# Editing a nanobody against a DinB family protein

The target is a DinB family protein from Aquimarina sp. RZ0: MRCEIFIRKSYKWSIKEILVHIIDDERIYGYRALCFARNDKTNFPGFEQDEYNFNSDTSERTIENIMEEYEALRLSTITLFNGLSEKSLKRMGIANGHQASARALGYHILGHDLHHIKIIENLYIKR

The starting binder is a nanobody: QVQLQESGGGLVQAGGSLRLSCAASGSTSSIESVGWYRQAPGKQRELLASIFSFGAAVYADSVKDRFTISRDNAKNTVYLQINSLKPEDTAVYYCNSFGLPTPPTEYYYWGQGTQVTVSS

Here is the predicted structure of the unmutated complex.
Amino acid sequence: MRCEIFIRKSYKWSIKEILVHIIDDERIYGYRALCFARNDKTNFPGFEQDEYNFNSDTSERTIENIMEEYEALRLSTITLFNGLSEKSLKRMGIANGHQASARALGYHILGHDLHHIKIIENLYIKR
Amino acid sequence: QVQLQESGGGLVQAGGSLRLSCAASGSTSSIESVGWYRQAPGKQRELLASIFSFGAAVYADSVKDRFTISRDNAKNTVYLQINSLKPEDTAVYYCNSFGLPTPPTEYYYWGQGTQVTVSS
């Protein structure tokens, strides 16, 4: 009801903050995908992306350090999905009030990642 | 299915300001970010600013000091405040939504655009 009072100030995120946001999203959606694939019917909560980013101390990390985490996480995501059967990929679960299959969460990770990479390329890395 | 409608454009003298609006309707719960672009005649469309569903925003360096993106979740509307306008800001301004619907369909939707003309 009071969302206008909580209209967030616009902050310019650094590249590091965008990358950590990508990483956090992929971890959480990877966890949800695992759970849905295992037929876990828990109603999983959402997460507060801006609070996660605010508390991530990204200014104290190097790009190299963040990229090491990103690469390791992506390998984990790839091997997770490669290990799921077609039956498991079709299983439905609920997170943050929204129903999706484990497969759909894989598409979320991909789309989210590609979009934020486009943002970095267009606004931070001139070509 | 998301539909975007821009408004707030018009003719303005150099140094003036406008507030552009991008009203979203349809399946708006899947929207992850909204961006403002502009396209001057004979130029490529360029991204100016984007605001994420959780409120953080990013800006092109060329406009970061003059433009502010904001949103009103209750109205499903994203605003672009454009200040200290110059003749080179003359363009059609478009909003674009990025969303991650389930099941996956279209990720991006565009509005029809609103004309901004800055006279000297």

The site includes a target loop around W13 and a helical surface running from Y107 to Y124. Numbering is sequential along each chain and follows no antibody scheme. All structures and binding changes here are computed, not measured. Each variant is compared with its parent, the best design so far.

## F54W and F98H

Binder F54, in CDR2, rests against target W13, H21, Q49 and D50, and F98, in CDR3, against target G111, H112 and H115. Would binding be better or worse after F54W and F98H?

Far worse, the prediction says, with no reliable placement on the target. Tryptophan may be too bulky or histidine too polar.

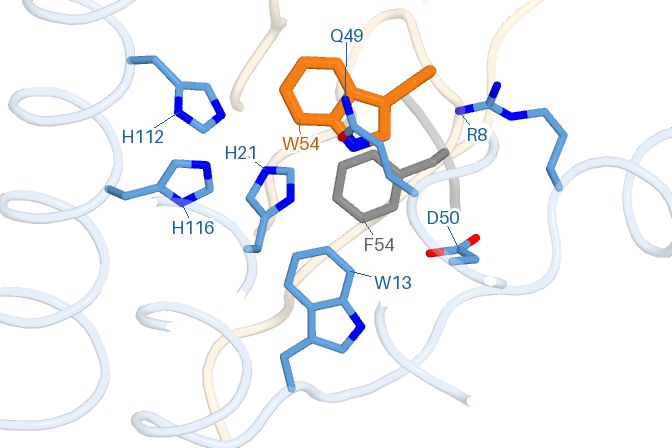
F54W near target W13, H21, Q49 and D50, with the old side chain gray, the new one orange and target residues blue. Dashes in these pictures mark polar contacts in a single prediction; the text follows the consensus of the predictions, so the two can differ.

## S50L and A56I

In CDR2, S50 grazes target I119 and A56 lies against target W13. What do S50L and A56I mean for target engagement?

Probably much weaker engagement. No convincing complex forms, perhaps because the larger side chains crowd the interface.

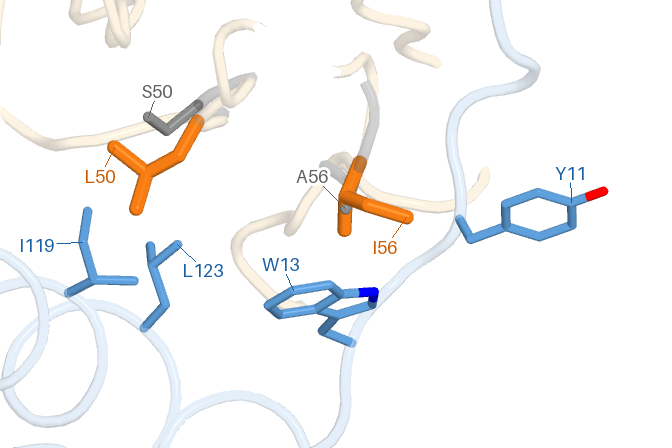
S50L and A56I, overlaid on the parent's pose, near target W13 and I119.

## S29A and L100T

S29 in CDR1 brushes target H98, while L100 in CDR3 contacts target H108, G111 and H112. Should S29A and L100T be avoided?

No, they boost predicted binding, and this variant becomes the parent. T100 stays against target H108 and G111 and adds a hydrogen bond to H108, though binder V58 loses contact with target Y124. A29 has no steady partner. A small hydroxyl side chain plausibly suits the histidine, but neither edit is tested alone.

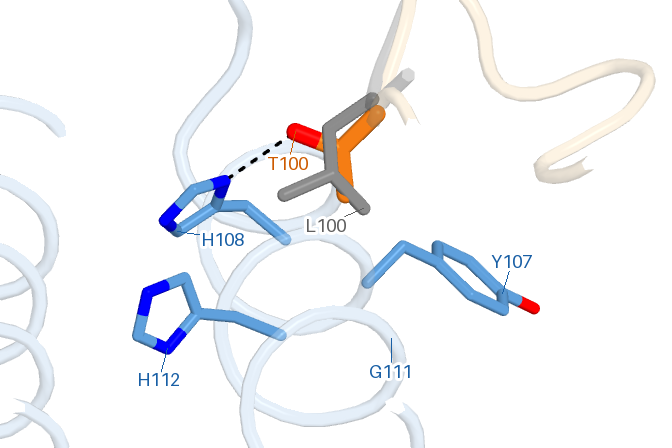
L100T beside target H108, G111 and H112.

## F54Y and T100R

Binder F54 sits among target W13, H21, Q49 and D50, and T100 hydrogen-bonds to target H108. Would the nanobody bind better or worse after F54Y and T100R?

Much worse, as modelled, and its position becomes uncertain. Arginine may be too long to keep threonine's bond, or tyrosine's hydroxyl may lack room.

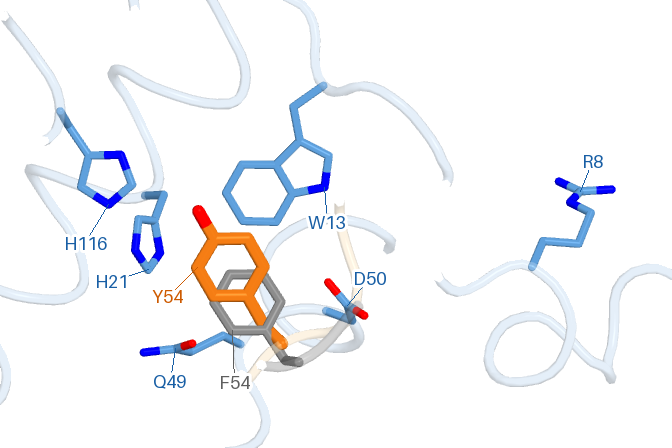
F54Y among target W13, H21, Q49 and D50.

## F98Y and Y107A

Binder F98 covers target G111, H112 and H115. Binder Y107, in CDR3, touches G111 and hydrogen-bonds to the backbone of the target's own Y107. How do F98Y and Y107A affect engagement?

It probably falls sharply, and no dependable arrangement emerges. Alanine removes a ring that may cover the exposed surface at glycine, while a hydroxyl at 98 could crowd the helix.

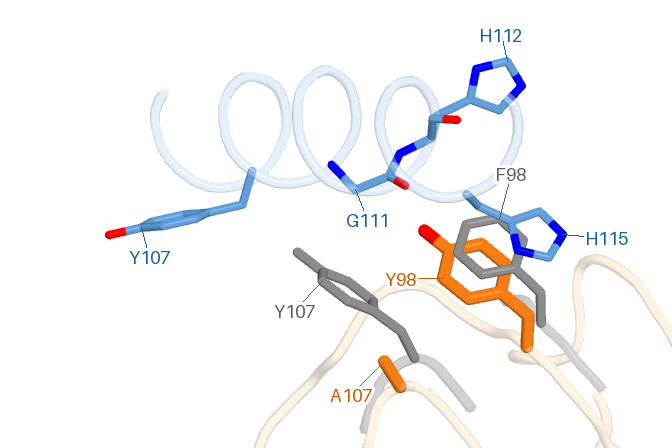
F98Y and Y107A facing target Y107, G111, H112 and H115.

## T102Q and Y107S

In CDR3, T102 leans on target A100, and Y107 meets target G111 and the backbone of target Y107. Should T102Q and Y107S be avoided?

Yes, predicted binding drops steeply, leaving no trustworthy contacts. Losing the ring is again a possible cause, as is glutamine's extra length.

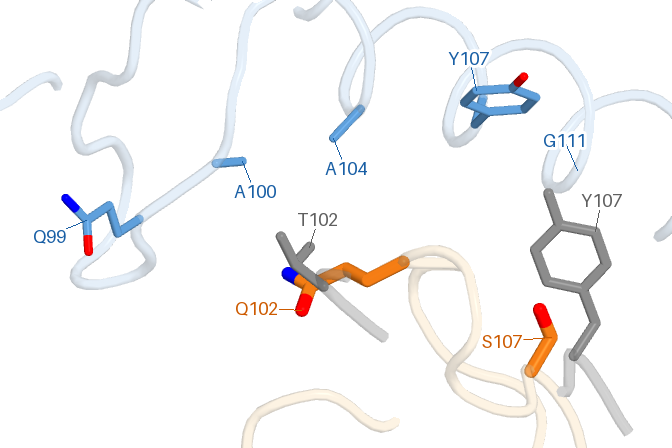
T102Q and Y107S near target A100, Y107 and G111.

## Y59R and F98E

Y59 in CDR2 skims target K12 and L123, while F98 lies over target G111, H112 and H115. Is binding better or worse after Y59R and F98E?

Far worse, by prediction, with no clear docking position. Glutamate may bury a charge where a ring fits, and arginine could repel target K12.

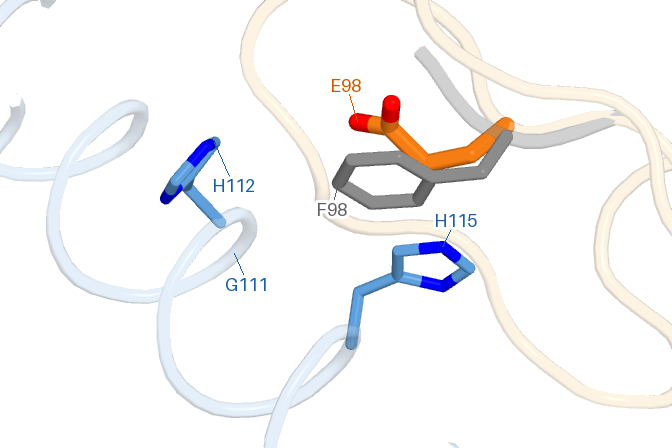
F98E, overlaid on the parent's pose, with target G111, H112 and H115.

## F52P and F54S

In CDR2, F52 contacts target H116, and F54 contacts target W13, H21, Q49 and D50. What follows for engagement from F52P and F54S?

A large loss is predicted. The binder finds no settled position. Two aromatic surfaces disappear, and proline may also distort the loop.

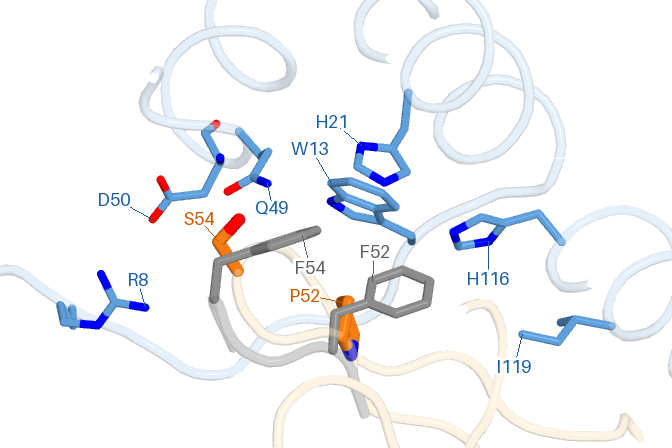
F52P and F54S, overlaid on the parent's pose, near target W13, H21 and H116.

## A56W and Y107L

Binder A56 nestles against target Y11 and W13, while binder Y107 meets target G111 and the backbone of target Y107. Are A56W and Y107L best avoided?

Yes, computed binding falls greatly, and the complex is unresolved. Tryptophan may overfill alanine's space, or leucine may substitute poorly for a flat ring.

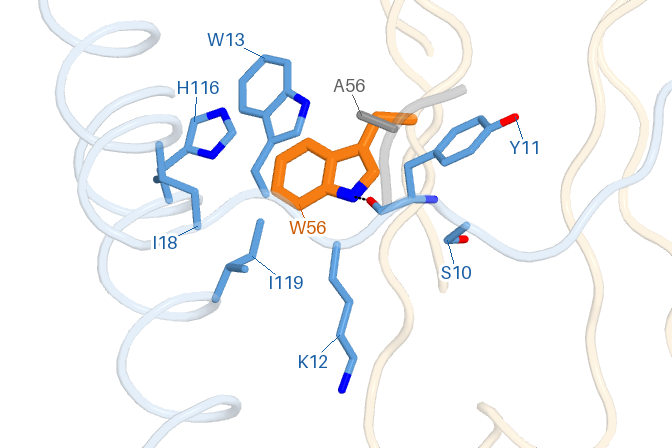
A56W beside target Y11, K12 and W13.

## S33R and S53H

S33 in CDR1 hydrogen-bonds to target H115, while S53 in CDR2 has no consistent contact. Would the nanobody bind better or worse after S33R and S53H?

Worse, according to the prediction. The binder docks differently, with R33 forming a salt bridge to target E71 and H53 touching target I117. These contacts apparently do not repay the loss of the original arrangement.

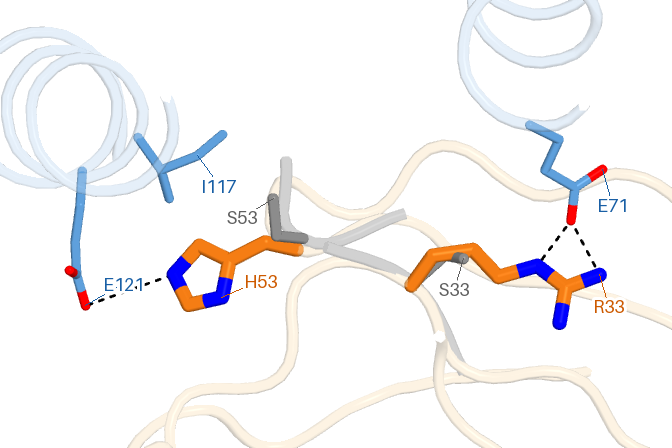
S33R and S53H near target E71 and I117, with the parent overlaid on the new pose.

## A57S and Y107F

A57 in CDR2 lightly touches target Y11, K12 and W13. Binder Y107 contacts target G111 and hydrogen-bonds to the backbone of target Y107. What do A57S and Y107F do to engagement?

They are expected to strengthen it, and both pass into the new parent. F107 keeps the G111 contact without the hydrogen bond, suggesting that the ring matters more than its hydroxyl. S57 only brushes target S10, Y11 and K12, so the contacts do not explain the gain.

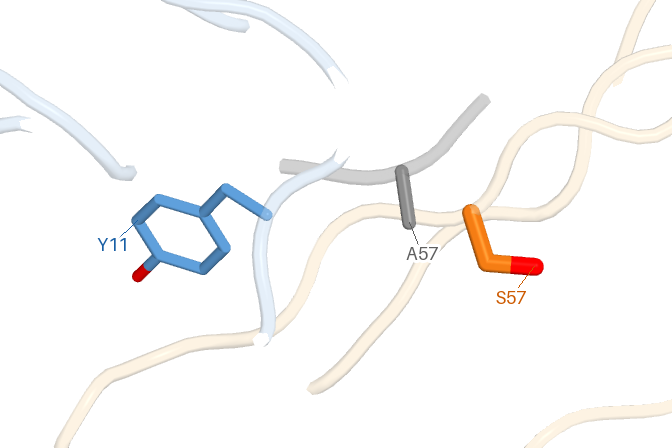
A57S beside target Y11.

## F98N and P104L

In CDR3, F98 covers target G111, H112 and H115, and P104 rests on target A104 and Y107. Should F98N and P104L be avoided?

Yes, expected binding drops heavily, with no credible placement. Asparagine may cover too little of the helix, and losing proline may loosen CDR3.

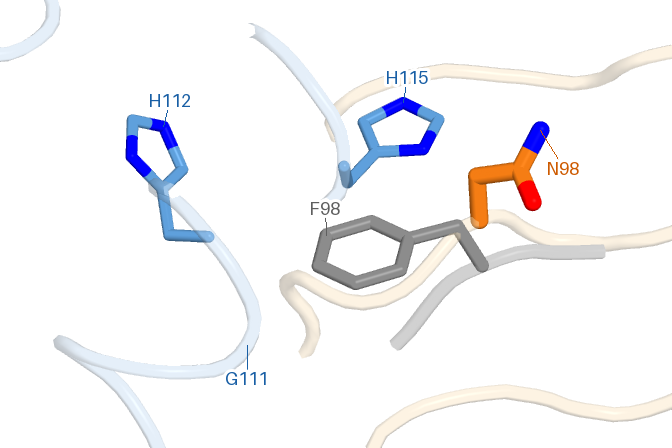
F98N facing target G111, H112 and H115.

## A29S and S57V

Binder A29 grazes target H98, and S57 skims target S10, Y11 and K12. Would binding be better or worse after A29S and S57V?

Better, as predicted, and this variant becomes the parent. The restored S29 makes no steady contact. V57 presses against target S10 and forms backbone hydrogen bonds with Y11 and W13, as A57 does in the starting design. Valine favors an extended backbone, which may steady that pairing, although its effect is not isolated.

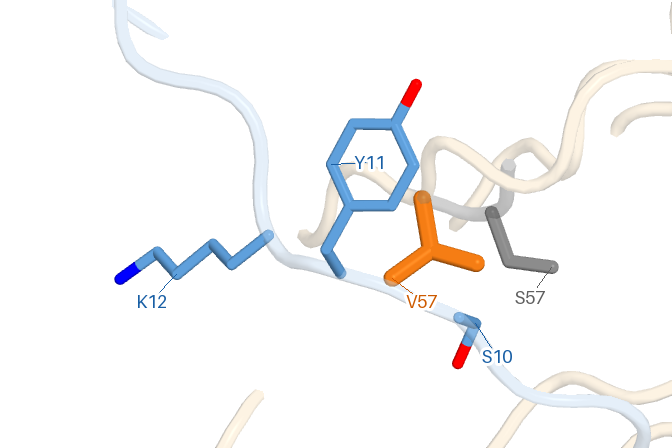
S57V alongside target S10, Y11 and K12.

## P104L and Y108R

In CDR3, P104 touches target Y107, while Y108 lies against target H115 and hydrogen-bonds to it. How does engagement respond to P104L and Y108R?

It is predicted to weaken greatly, and the binding geometry is uncertain. Leucine may cost the loop its shape, or arginine may pair poorly with the histidine.

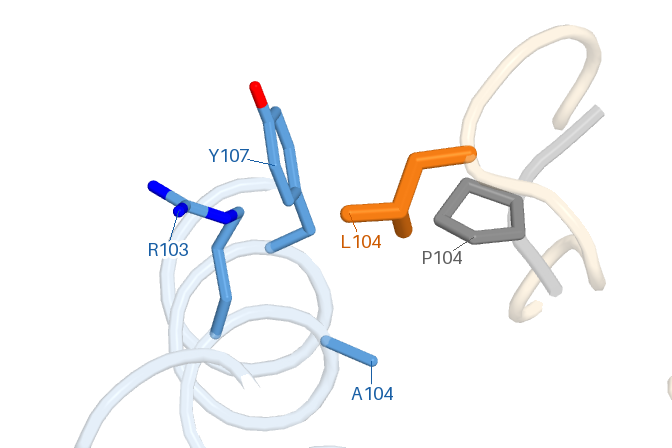
P104L, overlaid on the parent's pose, near target R103, A104 and Y107.

## F52V and Y108R

Binder F52 spans target W13 and H116, and Y108 hydrogen-bonds to target H115. Is F52V with Y108R a pair to avoid?

Yes, modelled binding plunges, and no well-defined complex results. Valine may be too short to reach both rings, but Y108R appears in the previous loss too.

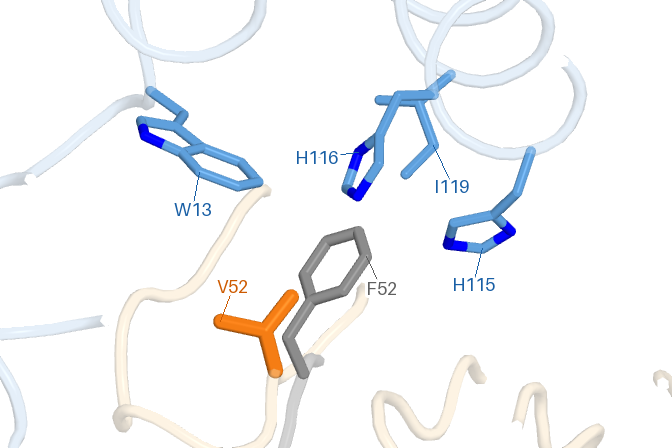
F52V near target W13, H116 and I119.

## A56T and Y108L

Binder A56 adjoins target Y11 and W13, while Y108 holds target H115. Would the nanobody bind better or worse after A56T and Y108L?

Far worse, in the prediction, with no reliable fit. Leucine cannot make tyrosine's hydrogen bond, and even threonine may be too large at 56.

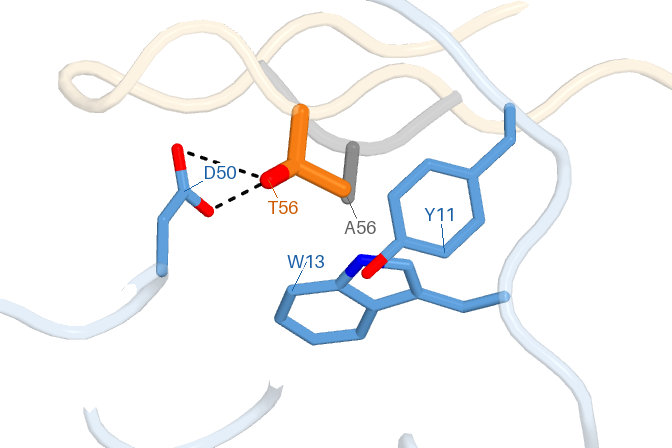
A56T near target Y11, W13 and D50.

## F52Y and F107S

Binder F52 contacts target W13 and H116, and F107 covers target G111. What is the consequence of F52Y and F107S for engagement?

Much weaker engagement is expected, with the binder shifted. Y52 keeps both contacts and adds a hydrogen bond to H116, and binder F54 regains target D50, but S107 has no steady partner. Losing the ring at 107 may outweigh the added contacts, though Y52 could also cause the shift.

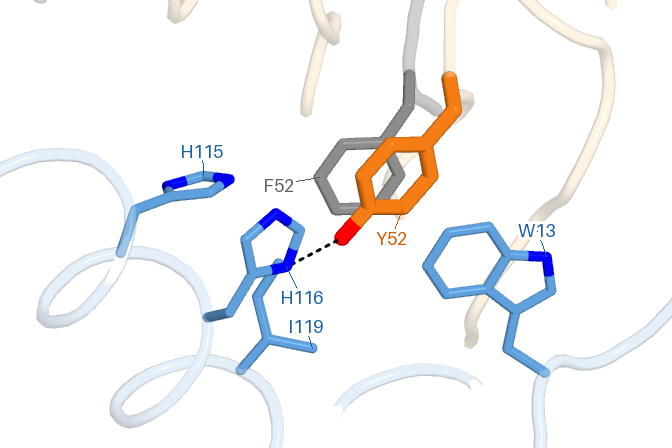
F52Y beside target W13, H115 and H116.

## A56I and F98S

Binder A56 sits against target Y11 and W13, and F98 against target G111, H112 and H115. Should A56I and F98S be avoided?

Yes, predicted binding drops severely, and the binder cannot be placed with confidence. Crowding at 56 and lost aromatic surface at 98 are both plausible causes.

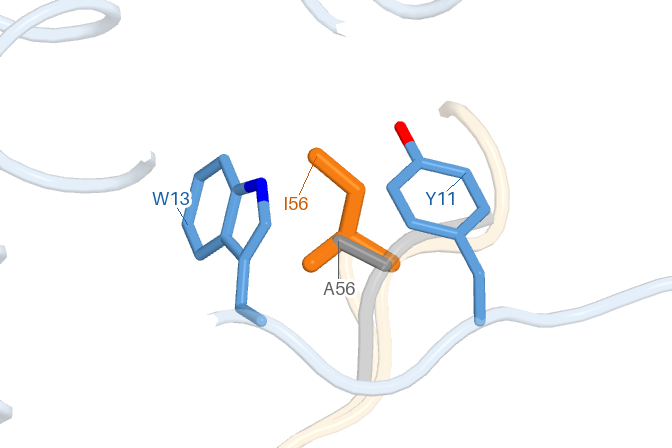
A56I, overlaid on the parent's pose, beside target Y11 and W13.

## Which design comes out best?

The best is the parent produced by A29S and S57V: QVQLQESGGGLVQAGGSLRLSCAASGSTSSIESVGWYRQAPGKQRELLASIFSFGAVVYADSVKDRFTISRDNAKNTVYLQINSLKPEDTAVYYCNSFGTPTPPTEFYYWGQGTQVTVSS

It differs from the start by A57V, L100T and Y107F. Its predicted binding is far better, and its modelled interface is moderately confident.

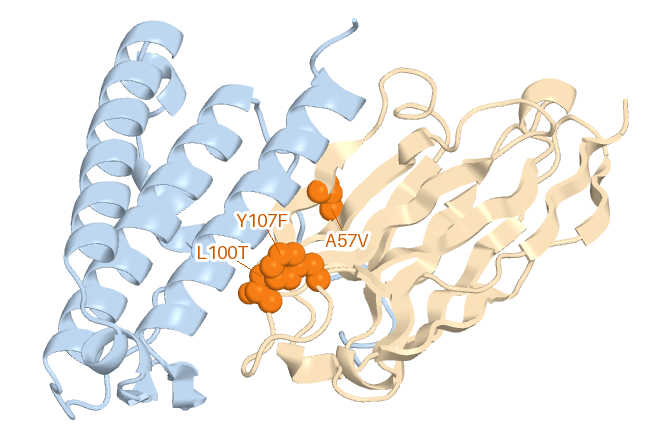
The final complex, with the target pale blue, the binder pale orange and side chains that differ from the start as orange spheres.

## What does this target want from a binder?

The predictions favor aromatic rings against the target's tryptophan, histidines and glycine. In CDR2, F52 and F54 both meet target W13, with F52 also reaching H116. In CDR3, F98 and F107 cover the helix around target G111, while P104 meets target Y107.

They also favor hydroxyl groups beside the histidines: binder T100 bonds to target H108, and binder S33 and Y108 to target H115. Along the target's S10 to W13 loop, they favor a small A56 and a V57 that pairs backbone to backbone. Nonpolar binder L47 and V58 cover the patch around target L123.

They disfavor variants that enlarge 56, remove the ring at 107, put arginine at 33 or 100, or replace F52, F54, F98, P104 or Y108. Because every variant carries two edits, these preferences for individual positions remain inferences.